# Fitting a nanobody to a helical face

How does a binder grip a surface where small nonpolar patches lie among long polar and charged side chains? That is the problem posed by this site on a four-helix bundle copper-binding protein from Pseudomonas. Alanines, leucines and a valine share a mostly helical face with glutamates, glutamines and an arginine, and covering any polar group costs it some of its water.

The binder is a nanobody (VHH). Its structures and outcomes all come from computation, and none is a laboratory measurement.

Target sequence: MERYKYLDSITAYNSCASACEHCASVCLTEKKAECFRCIQLCRDCADLCRLTATLMLRDSDYAAVASQLCRVACLACAEECALHASAHCQECARSCQVCAEEPSLEQV

Starting nanobody: EVQLVESGGGLVQAGGSLRLSCVASGIIDSLKNMAWYRQPPGNERDWVATITRTRTNAADSVKGRFTVSRDNAKNTLYLQMNSLEPEDTATYYCWDIKRDIWGQGTLVTVSS

The predicted pose of the binder on its target:
């Protein structure tokens, strides 16, 4: 059926990364001081989501740890973005919350 | 499927208080990130307040007067509105952010 056993998770990570990059970019254009924390978290979240997706595709030994770190970043980003009025922050919050619900790869 | 139903709206005089409720049905897990919006007559929806797992925030225009809270045992989101002003007249909606679903709204009218 699918060539990648984690295809649904990888799709979710890449979608979240895109939403976070967009949110950070629009927040930077608006230059509002209250958006600084949102920008910071969105950029970190986007980087971690893209990295996690890449490591999963490589079947990397580090994919499990990256997914756990990515979950932490997604939760923080979702909670921060949900506190801001703009549409792009609210959409980012929704995407990050969905991504944070993805199962972690690590079996501890 | 999750459905949201707002209630508690009505006519109130300026300076009064109202408590809005948003009851979620069909939820298997707890409420998480939720928000209140309002739509004044003839205008677009404006953000009012958000509650997350650990924090809340509200729009500057309502800070100190409106408080958002949640009762997960009842799957209910609340908006306590104090010191109401005519400018608070609007239809108030709750929003489940993750599920991207909205309630039908409850009308609040504040008279002078």
């Amino acid at each position: 059926m699918e060539r990648y056993k984690y295809l649904d998770s990888i799709t979710a990570y890449n979608s979240c990364a895109s939403a976070c990059e967009h949110c950070a970019s629009v927040c930077l254009t608006e230059k509002k001081a209250e958006c600084f924390r949102c920008i910071q978290l969105c950029r970190d979240c986007a980087d971690l989501c893209r990295l996690t997706a890449t490591l999963m595709l490589r079947d990397s030994d580090y994919a499990a740890v990256a997914s756990q770190l990515c979950r932490v970043a997604c939760l923080a980003c979702a909670e921060e973005c949900a506190l801001h009025a703009s549409a792009h922050c609210q959409e980012c919050a929704r995407s990050c919350q969905v991504c944070a619900e993805e199962p972690s790869l690590e079996q501890v | 499927e999750v459905q949201l139903v707002e209630s508690g709206g009505g006519l109130v005089q300026a300076g009064g208080s109202l408590r809005l409720s948003c009851v979620a049905s069909g939820i298997i897990d707890s409420l998480k990130n939720m928000a209140w919006y309002r739509q004044p007559p003839g205008n677009e929806r404006d953000w009012v307040a958000t509650i997350t797992r650990t924090r809340t925030n509200a729009a500057d225009s309502v800070k100190g007067r409106f408080t958002v809270s949640r009762d997960n045992a009842k799957n209910t989101l609340y908006l306590q509105m104090n010191s109401l002003e005519p400018e608070d007249t609007a239809t108030y909606y709750c929003w489940d952010i993750k599920r991207d679903i909205w309630g039908q709204g409850t009308l609040v009218t504040v008279s002078s």

Numbering runs sequentially along each chain, with no antibody scheme. Every mutation is in the nanobody, and each step is compared with the working design, the best one so far.

## Step 1: K98G

What happens when a CDR3 lysine loses its whole side chain?

Prediction: Computed binding goes up. K98 lay against the target's Q97 and E101, forming a salt bridge with the latter, whereas glycine only brushes the target's R94, Q97 and V98. The contacts alone do not explain the gain, but glycine may relieve crowding or allow a more favorable loop shape. K98G enters the working design.

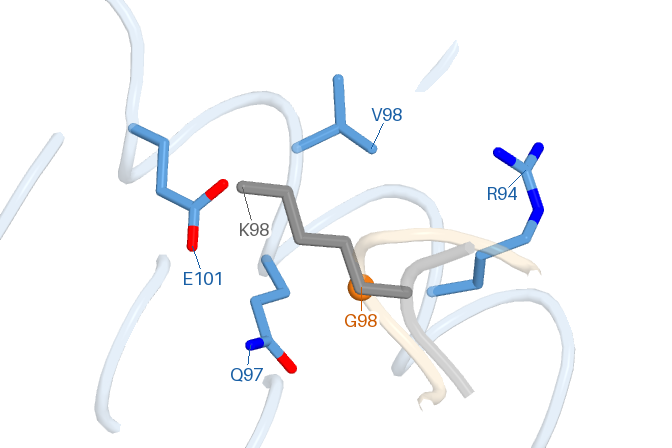
K98G near the target's R94, Q97, V98 and E101, with the old side chain in gray, the new one in orange and target residues in blue. Throughout, dashed lines are the polar contacts of just the one model drawn; a bond that most other predictions lack is treated as absent in the text.

## Step 2: N57P + G98T

How does the design take proline in CDR2 and threonine in CDR3?

Prediction: It is predicted to bind far worse, and no reliable complex emerges. The nanobody's N57 rested on the target's L83 and hydrogen-bonded to its backbone, a bond proline cannot donate. Threonine adds a branched side chain where glycine had none. Either could be responsible, and both are dropped.

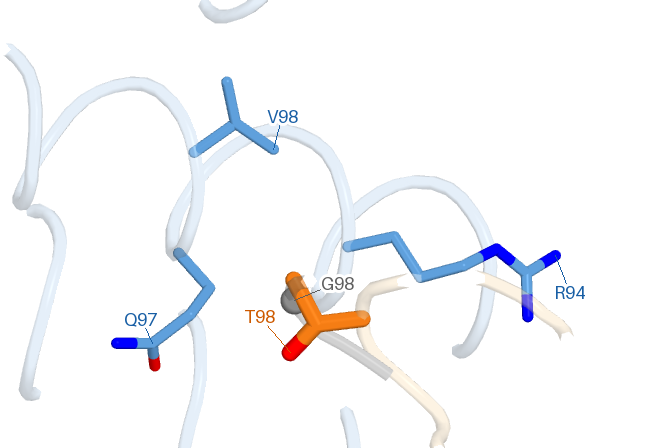
G98T beside the target's R94, Q97 and V98.

## Step 3: S30K + G98P

What about lysine in CDR1 together with proline in CDR3?

Prediction: Predicted affinity is much lower, and the binding position becomes uncertain. The nanobody's S30 had no lasting contact with the target. At 98, the most flexible residue gives way to the most constrained, which may distort the loop, although the lysine's share is unknown.

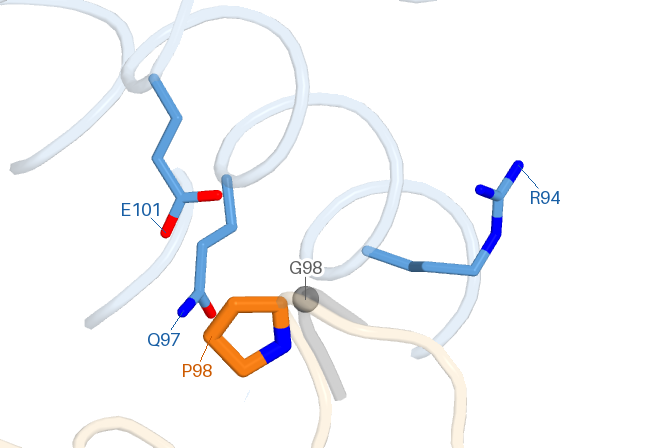
G98P, laid onto the earlier design's pose, with the target's R94, Q97 and E101.

## Step 4: T50I + I97P

Do isoleucine in CDR2 and proline in CDR3 suit this site?

Prediction: The pair is expected to hurt badly, leaving no dependable pose. The nanobody's T50 touched the target's A82 and L83 and hydrogen-bonded to the A82 backbone, while its I97 leaned on the target's A93 and R94. Isoleucine lacks threonine's hydroxyl and proline restricts the loop, so either might disrupt the fit.

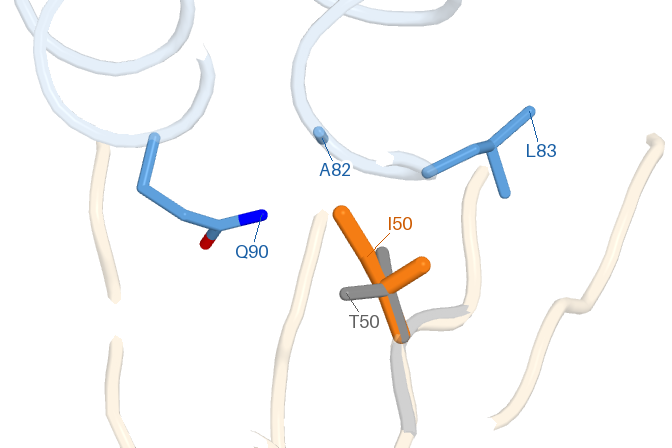
T50I, laid onto the earlier design's pose, with the target's A82, L83 and Q90.

## Step 5: K32R + G98N

What follows from swapping one positive residue for another in CDR1 and placing an amide in CDR3?

Prediction: Computed binding goes down sharply, and the nanobody cannot be placed with confidence. Its K32 formed a salt bridge with the target's E101. Arginine keeps that charge, so giving up G98 seems the likelier cause, but this step cannot separate the two.

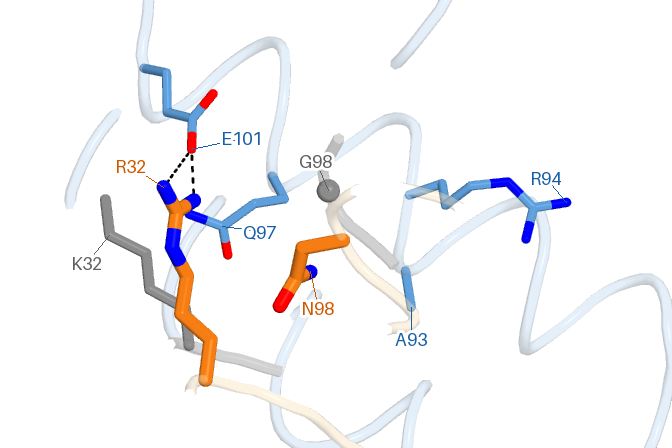
K32R + G98N with the target's A93, R94, Q97 and E101.

## Step 6: N33K + T54K

How do added lysines in CDR1 and CDR2 fare?

Prediction: The predicted effect is strongly negative, with no trustworthy pose. The nanobody's N33 touched and hydrogen-bonded to the target's Q97, while T54 only grazed the target's E79. Nearby glutamates might attract lysine, but a long, charged side chain may be hard to bury at 33. Neither mutation is tested alone.

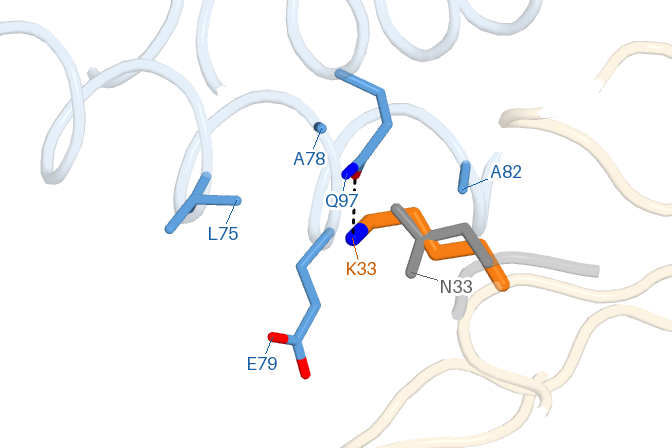
N33K among the target's L75, A78, E79, A82 and Q97.

## Step 7: G98Y

What does an aromatic ring do at this CDR3 position?

Prediction: Predicted affinity is lower. Glycine sat lightly beside the target's R94, Q97 and V98, and with tyrosine the model settles on no convincing arrangement. Since this mutation comes alone, it suggests that position 98 benefits from being small or flexible. Glycine stays.

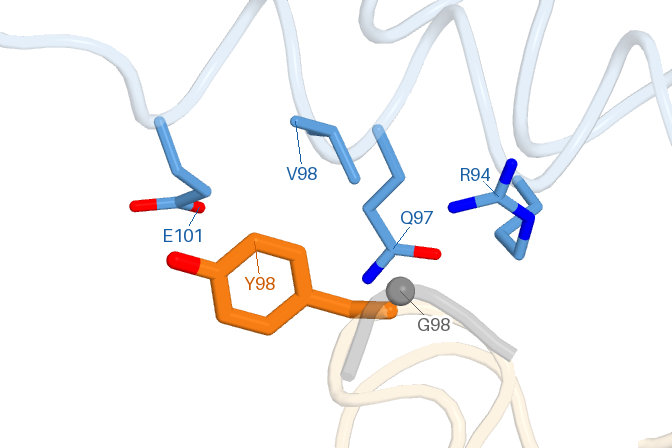
G98Y near the target's R94, Q97, V98 and E101.

## Step 8: T54N

Does it matter which small polar residue occupies this CDR2 position?

Prediction: Computed binding is essentially unchanged. Threonine's faint contact with the target's E79 disappears, and asparagine finds no steady partner. The position appears to lie at the rim of the interface, where little is at stake. The working design keeps T54.

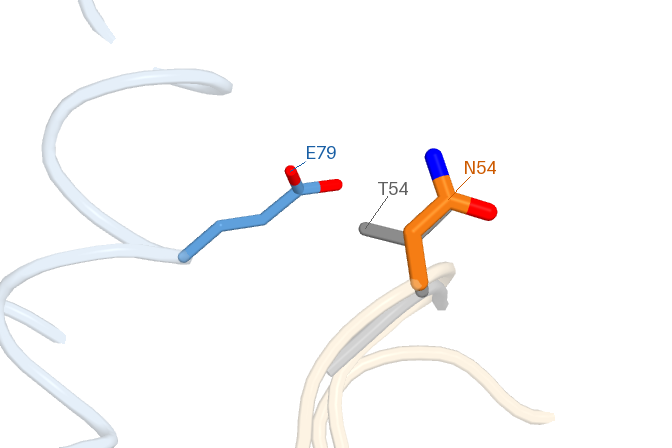
T54N beside the target's E79.

## Step 9: N33Y + T52W

What comes of putting aromatic residues into both CDR1 and CDR2?

Prediction: The nanobody is predicted to bind much worse, and its placement is unreliable. Its N33 hydrogen-bonded to the target's Q97, and T52 fitted against the target's E79 and L83. Large rings may overfill spaces that held compact residues, though the blame cannot be divided.

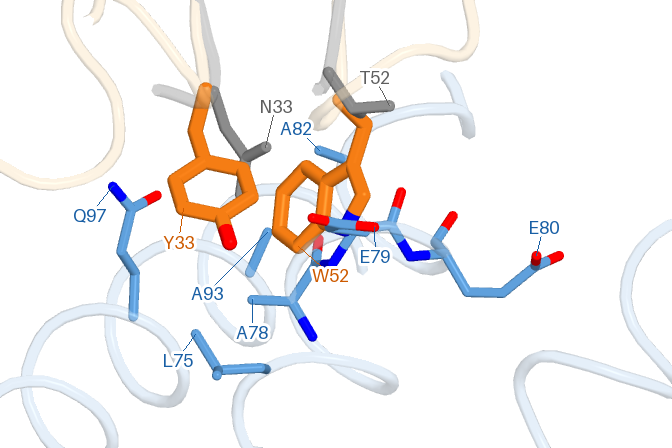
N33Y + T52W, laid onto the earlier design's pose, with the target's L75, A78, E79, E80, A82, A93 and Q97.

## Step 10: G98R

What if this CDR3 position carries a positive charge again?

Prediction: The mutation is expected to hurt. Arginine lies along the target's Q97 and E101 and forms a salt bridge with E101, just as the original lysine did. Both rank below glycine, which suggests that the bridge does not repay the cost of fitting a side chain here.

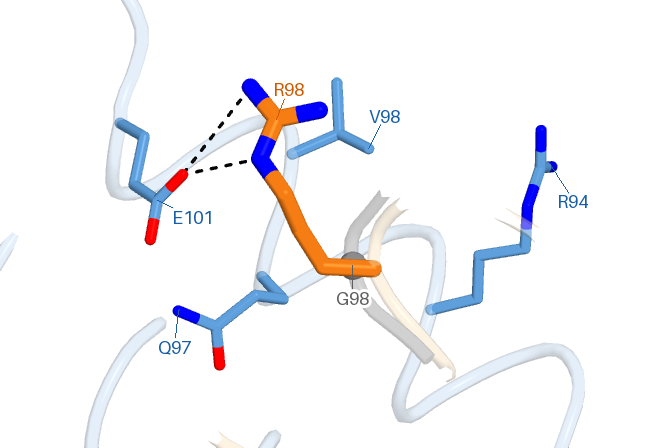
G98R with the target's R94, Q97, V98 and E101.

## Step 11: I97Y

How does tyrosine compare with isoleucine one position earlier in CDR3?

Prediction: Predicted affinity is higher. Isoleucine touched the target's A93 and R94. Tyrosine spreads across the target's A82, Q90, A93 and Q97, and hydrogen-bonds to Q90 and the A82 backbone. Its ring probably fills room left by the small alanines while its hydroxyl finds polar partners.

The nanobody's framework W47 also gains contact with the target's H84 and Q90, while its W95 loses Q90. I97Y joins K98G in the working design.

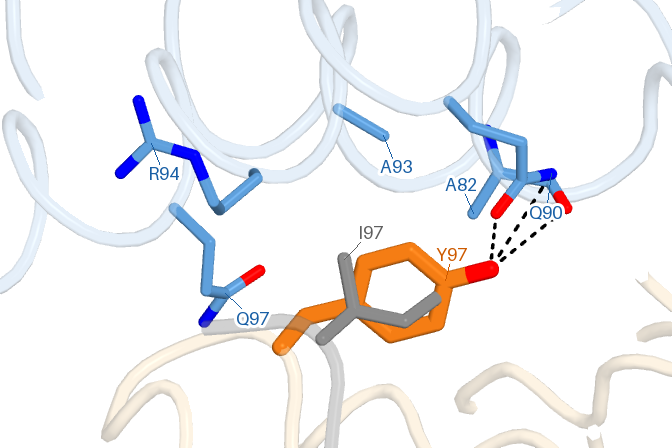
I97Y among the target's A82, Q90, A93, R94 and Q97.

## Step 12: K32R + N33L

What do arginine and leucine do side by side in CDR1?

Prediction: The predicted effect is positive. The nanobody's K32 by now only skimmed the target's E101, and arginine similarly skims L75, E79 and Q97. At 33, asparagine touched the target's E79 and hydrogen-bonded to Q97, whereas leucine nestles against A78, A82 and Q97.

Elsewhere, the nanobody's Y97 gains contact with the target's R94, and its D100 forms a salt bridge with that arginine. Leucine covering the alanines is a plausible source of the gain, but neither mutation is isolated. Both are carried forward.

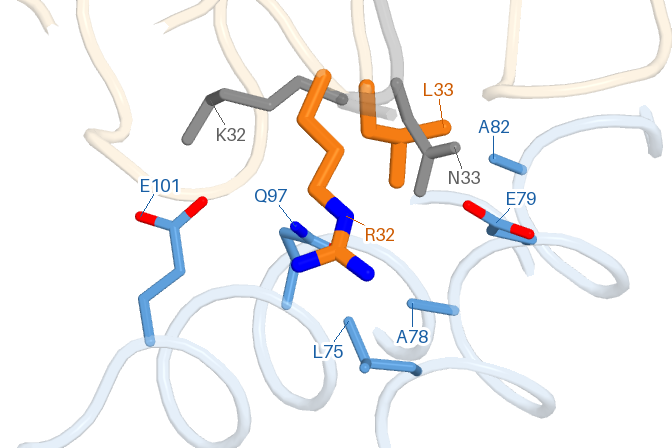
K32R + N33L with the target's L75, A78, E79, A82, Q97 and E101.

## Step 13: Y97M + G98Y

What happens if the CDR3 tyrosine moves along one place and methionine takes its seat?

Prediction: Computed binding goes down steeply. Methionine still reaches the target's A82 and Q90 but loses A93, R94, Q97 and the hydrogen bond to Q90. The new tyrosine lies against the target's Q97, V98 and E101.

The nanobody's T54 gains a hydrogen bond to the target's E79, but its W47 parts from Q90 and its D100 loses the salt bridge to R94. Both mutations may contribute, as G98Y was already unfavorable alone.

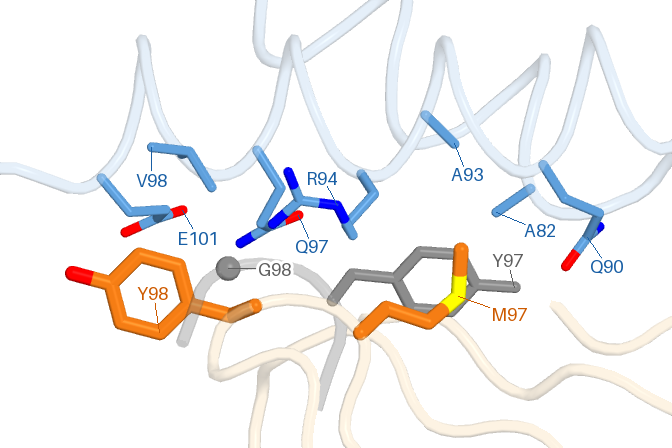
Y97M + G98Y with the target's A82, Q90, A93, R94, Q97, V98 and E101.

## Step 14: T50V

What changes when a CDR2 hydroxyl becomes a methyl group?

Prediction: This variant is predicted to bind worse. Valine has nearly threonine's shape and still touches the target's A82 and L83, but it cannot hydrogen-bond to the A82 backbone. The nanobody's W47 and N57 also lose their packing against L83. The hydroxyl may therefore hold this whole patch in register, so T50 stays.

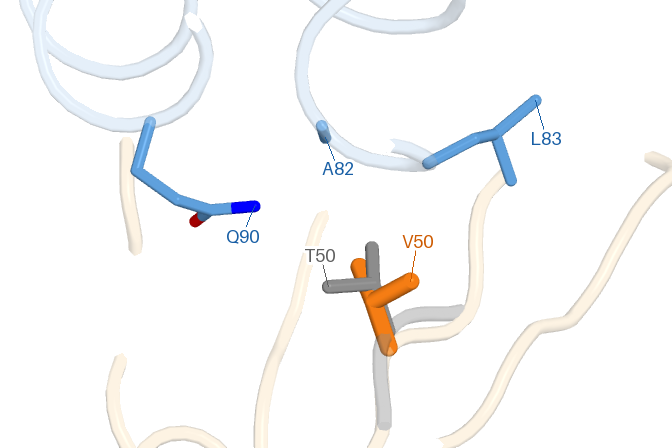
T50V beside the target's A82, L83 and Q90.

## Step 15: R32Y + Y97Q

How does the design respond to gaining a ring in CDR1 and giving one up in CDR3?

Prediction: Predicted affinity is far lower, and no credible pose remains. The nanobody's R32 made only glancing contacts, but its Y97 spanned the target's A82, Q90, A93, R94 and Q97. Glutamine can hydrogen-bond yet lacks that broad, flat surface. This is the more obvious suspect, though R32Y may contribute.

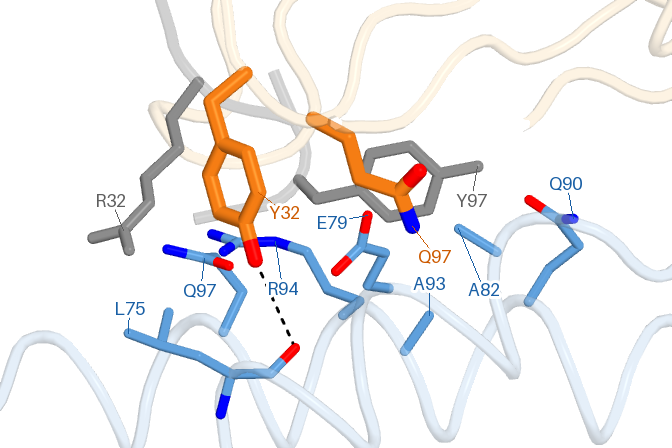
R32Y + Y97Q with the target's L75, E79, A82, Q90, A93, R94 and Q97.

## Step 16: N57L

Can leucine stand in for this CDR2 asparagine?

Prediction: It is expected to hurt greatly, and the complex is no longer modelled with confidence. Asparagine both touched the target's L83 and hydrogen-bonded to its backbone. Leucine is similar in size but offers no donor, so that bond probably matters more than added nonpolar surface. The proline in step 2 lacked a donor too.

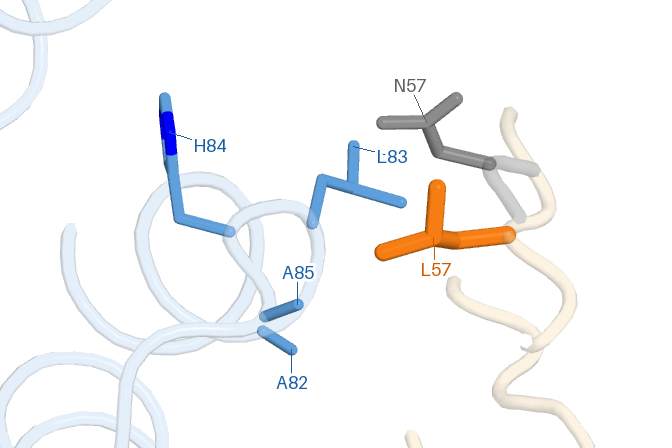
N57L near the target's A82, L83, H84 and A85.

## Step 17: D100W

What is the effect of trading a CDR3 aspartate for tryptophan?

Prediction: The predicted effect is large and negative. Aspartate rested against the target's R94 and formed a salt bridge with it. Tryptophan touches the target's R94 and V98 and hydrogen-bonds to the R94 backbone, while the nanobody's Y37 gains a hydrogen bond to R94. These additions apparently cannot make up for the lost charge pairing, or the bulk strains the fit. D100 stays.

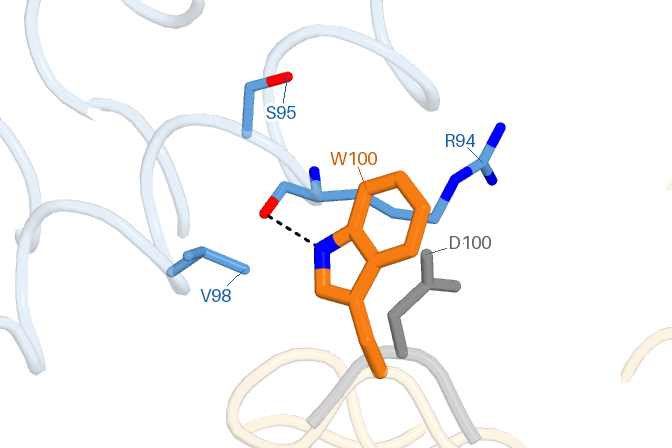
D100W with the target's R94, S95 and V98.

## Step 18: G98E

How does a negative charge fare in place of the CDR3 glycine?

Prediction: Computed binding goes down a long way. Glutamate touches the target's Q97 but sits close to the like-charged E101. The nanobody's L33 loses contact with the target's Q97, and its Y97 loses both R94 and Q97. Repulsion probably adds to the cost that other side chains also seem to pay here.

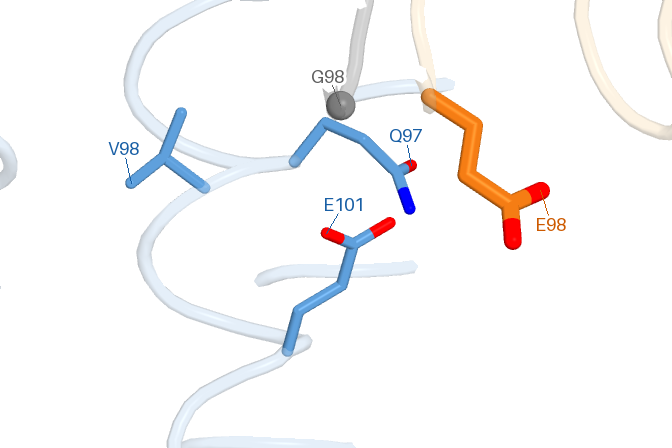
G98E beside the target's Q97, V98 and E101.

## The resulting design

The best design comes from step 12 and carries K32R + N33L + I97Y + K98G. Its predicted affinity is far higher than the starting nanobody's, and its interface is modelled with confidence.

Final nanobody: EVQLVESGGGLVQAGGSLRLSCVASGIIDSLRLMAWYRQPPGNERDWVATITRTRTNAADSVKGRFTVSRDNAKNTLYLQMNSLEPEDTATYYCWDYGRDIWGQGTLVTVSS

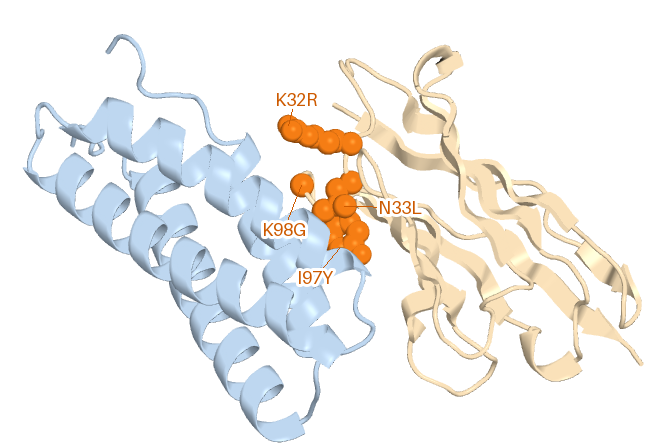
The whole final complex, with the target in pale blue, the nanobody in pale orange and side chains that differ from the start as orange spheres.

## What this target wants

The predictions favor a snug fit around the target's A82 and L83, secured by hydrogen bonds to their backbone. Keep the nanobody's T50 and N57 as donors, since nonpolar replacements of similar size lower computed binding. The nanobody's W47 and T52 complete the cover around L83, and its R53 and R55 pair with the target's E79 and E80.

In CDR3, they favor tyrosine at 97, with a ring to span the target's alanines and a hydroxyl for Q90. Next to it belongs glycine at 98, and at 100 an aspartate facing the target's R94. In CDR1, leucine at 33 suits the target's A78 and A82, although its predicted benefit is seen only together with R32.

Avoid side chains at nanobody position 98, especially an acidic one near the target's E101, and avoid exchanging the polar anchors at 50, 57 and 100 for hydrophobic residues. Variants with proline in CDR2 or CDR3, or with lysine or tyrosine at 33, also fare poorly, though always alongside another mutation. On this face, an extra contact appears worthwhile only when it leaves the surrounding fit intact.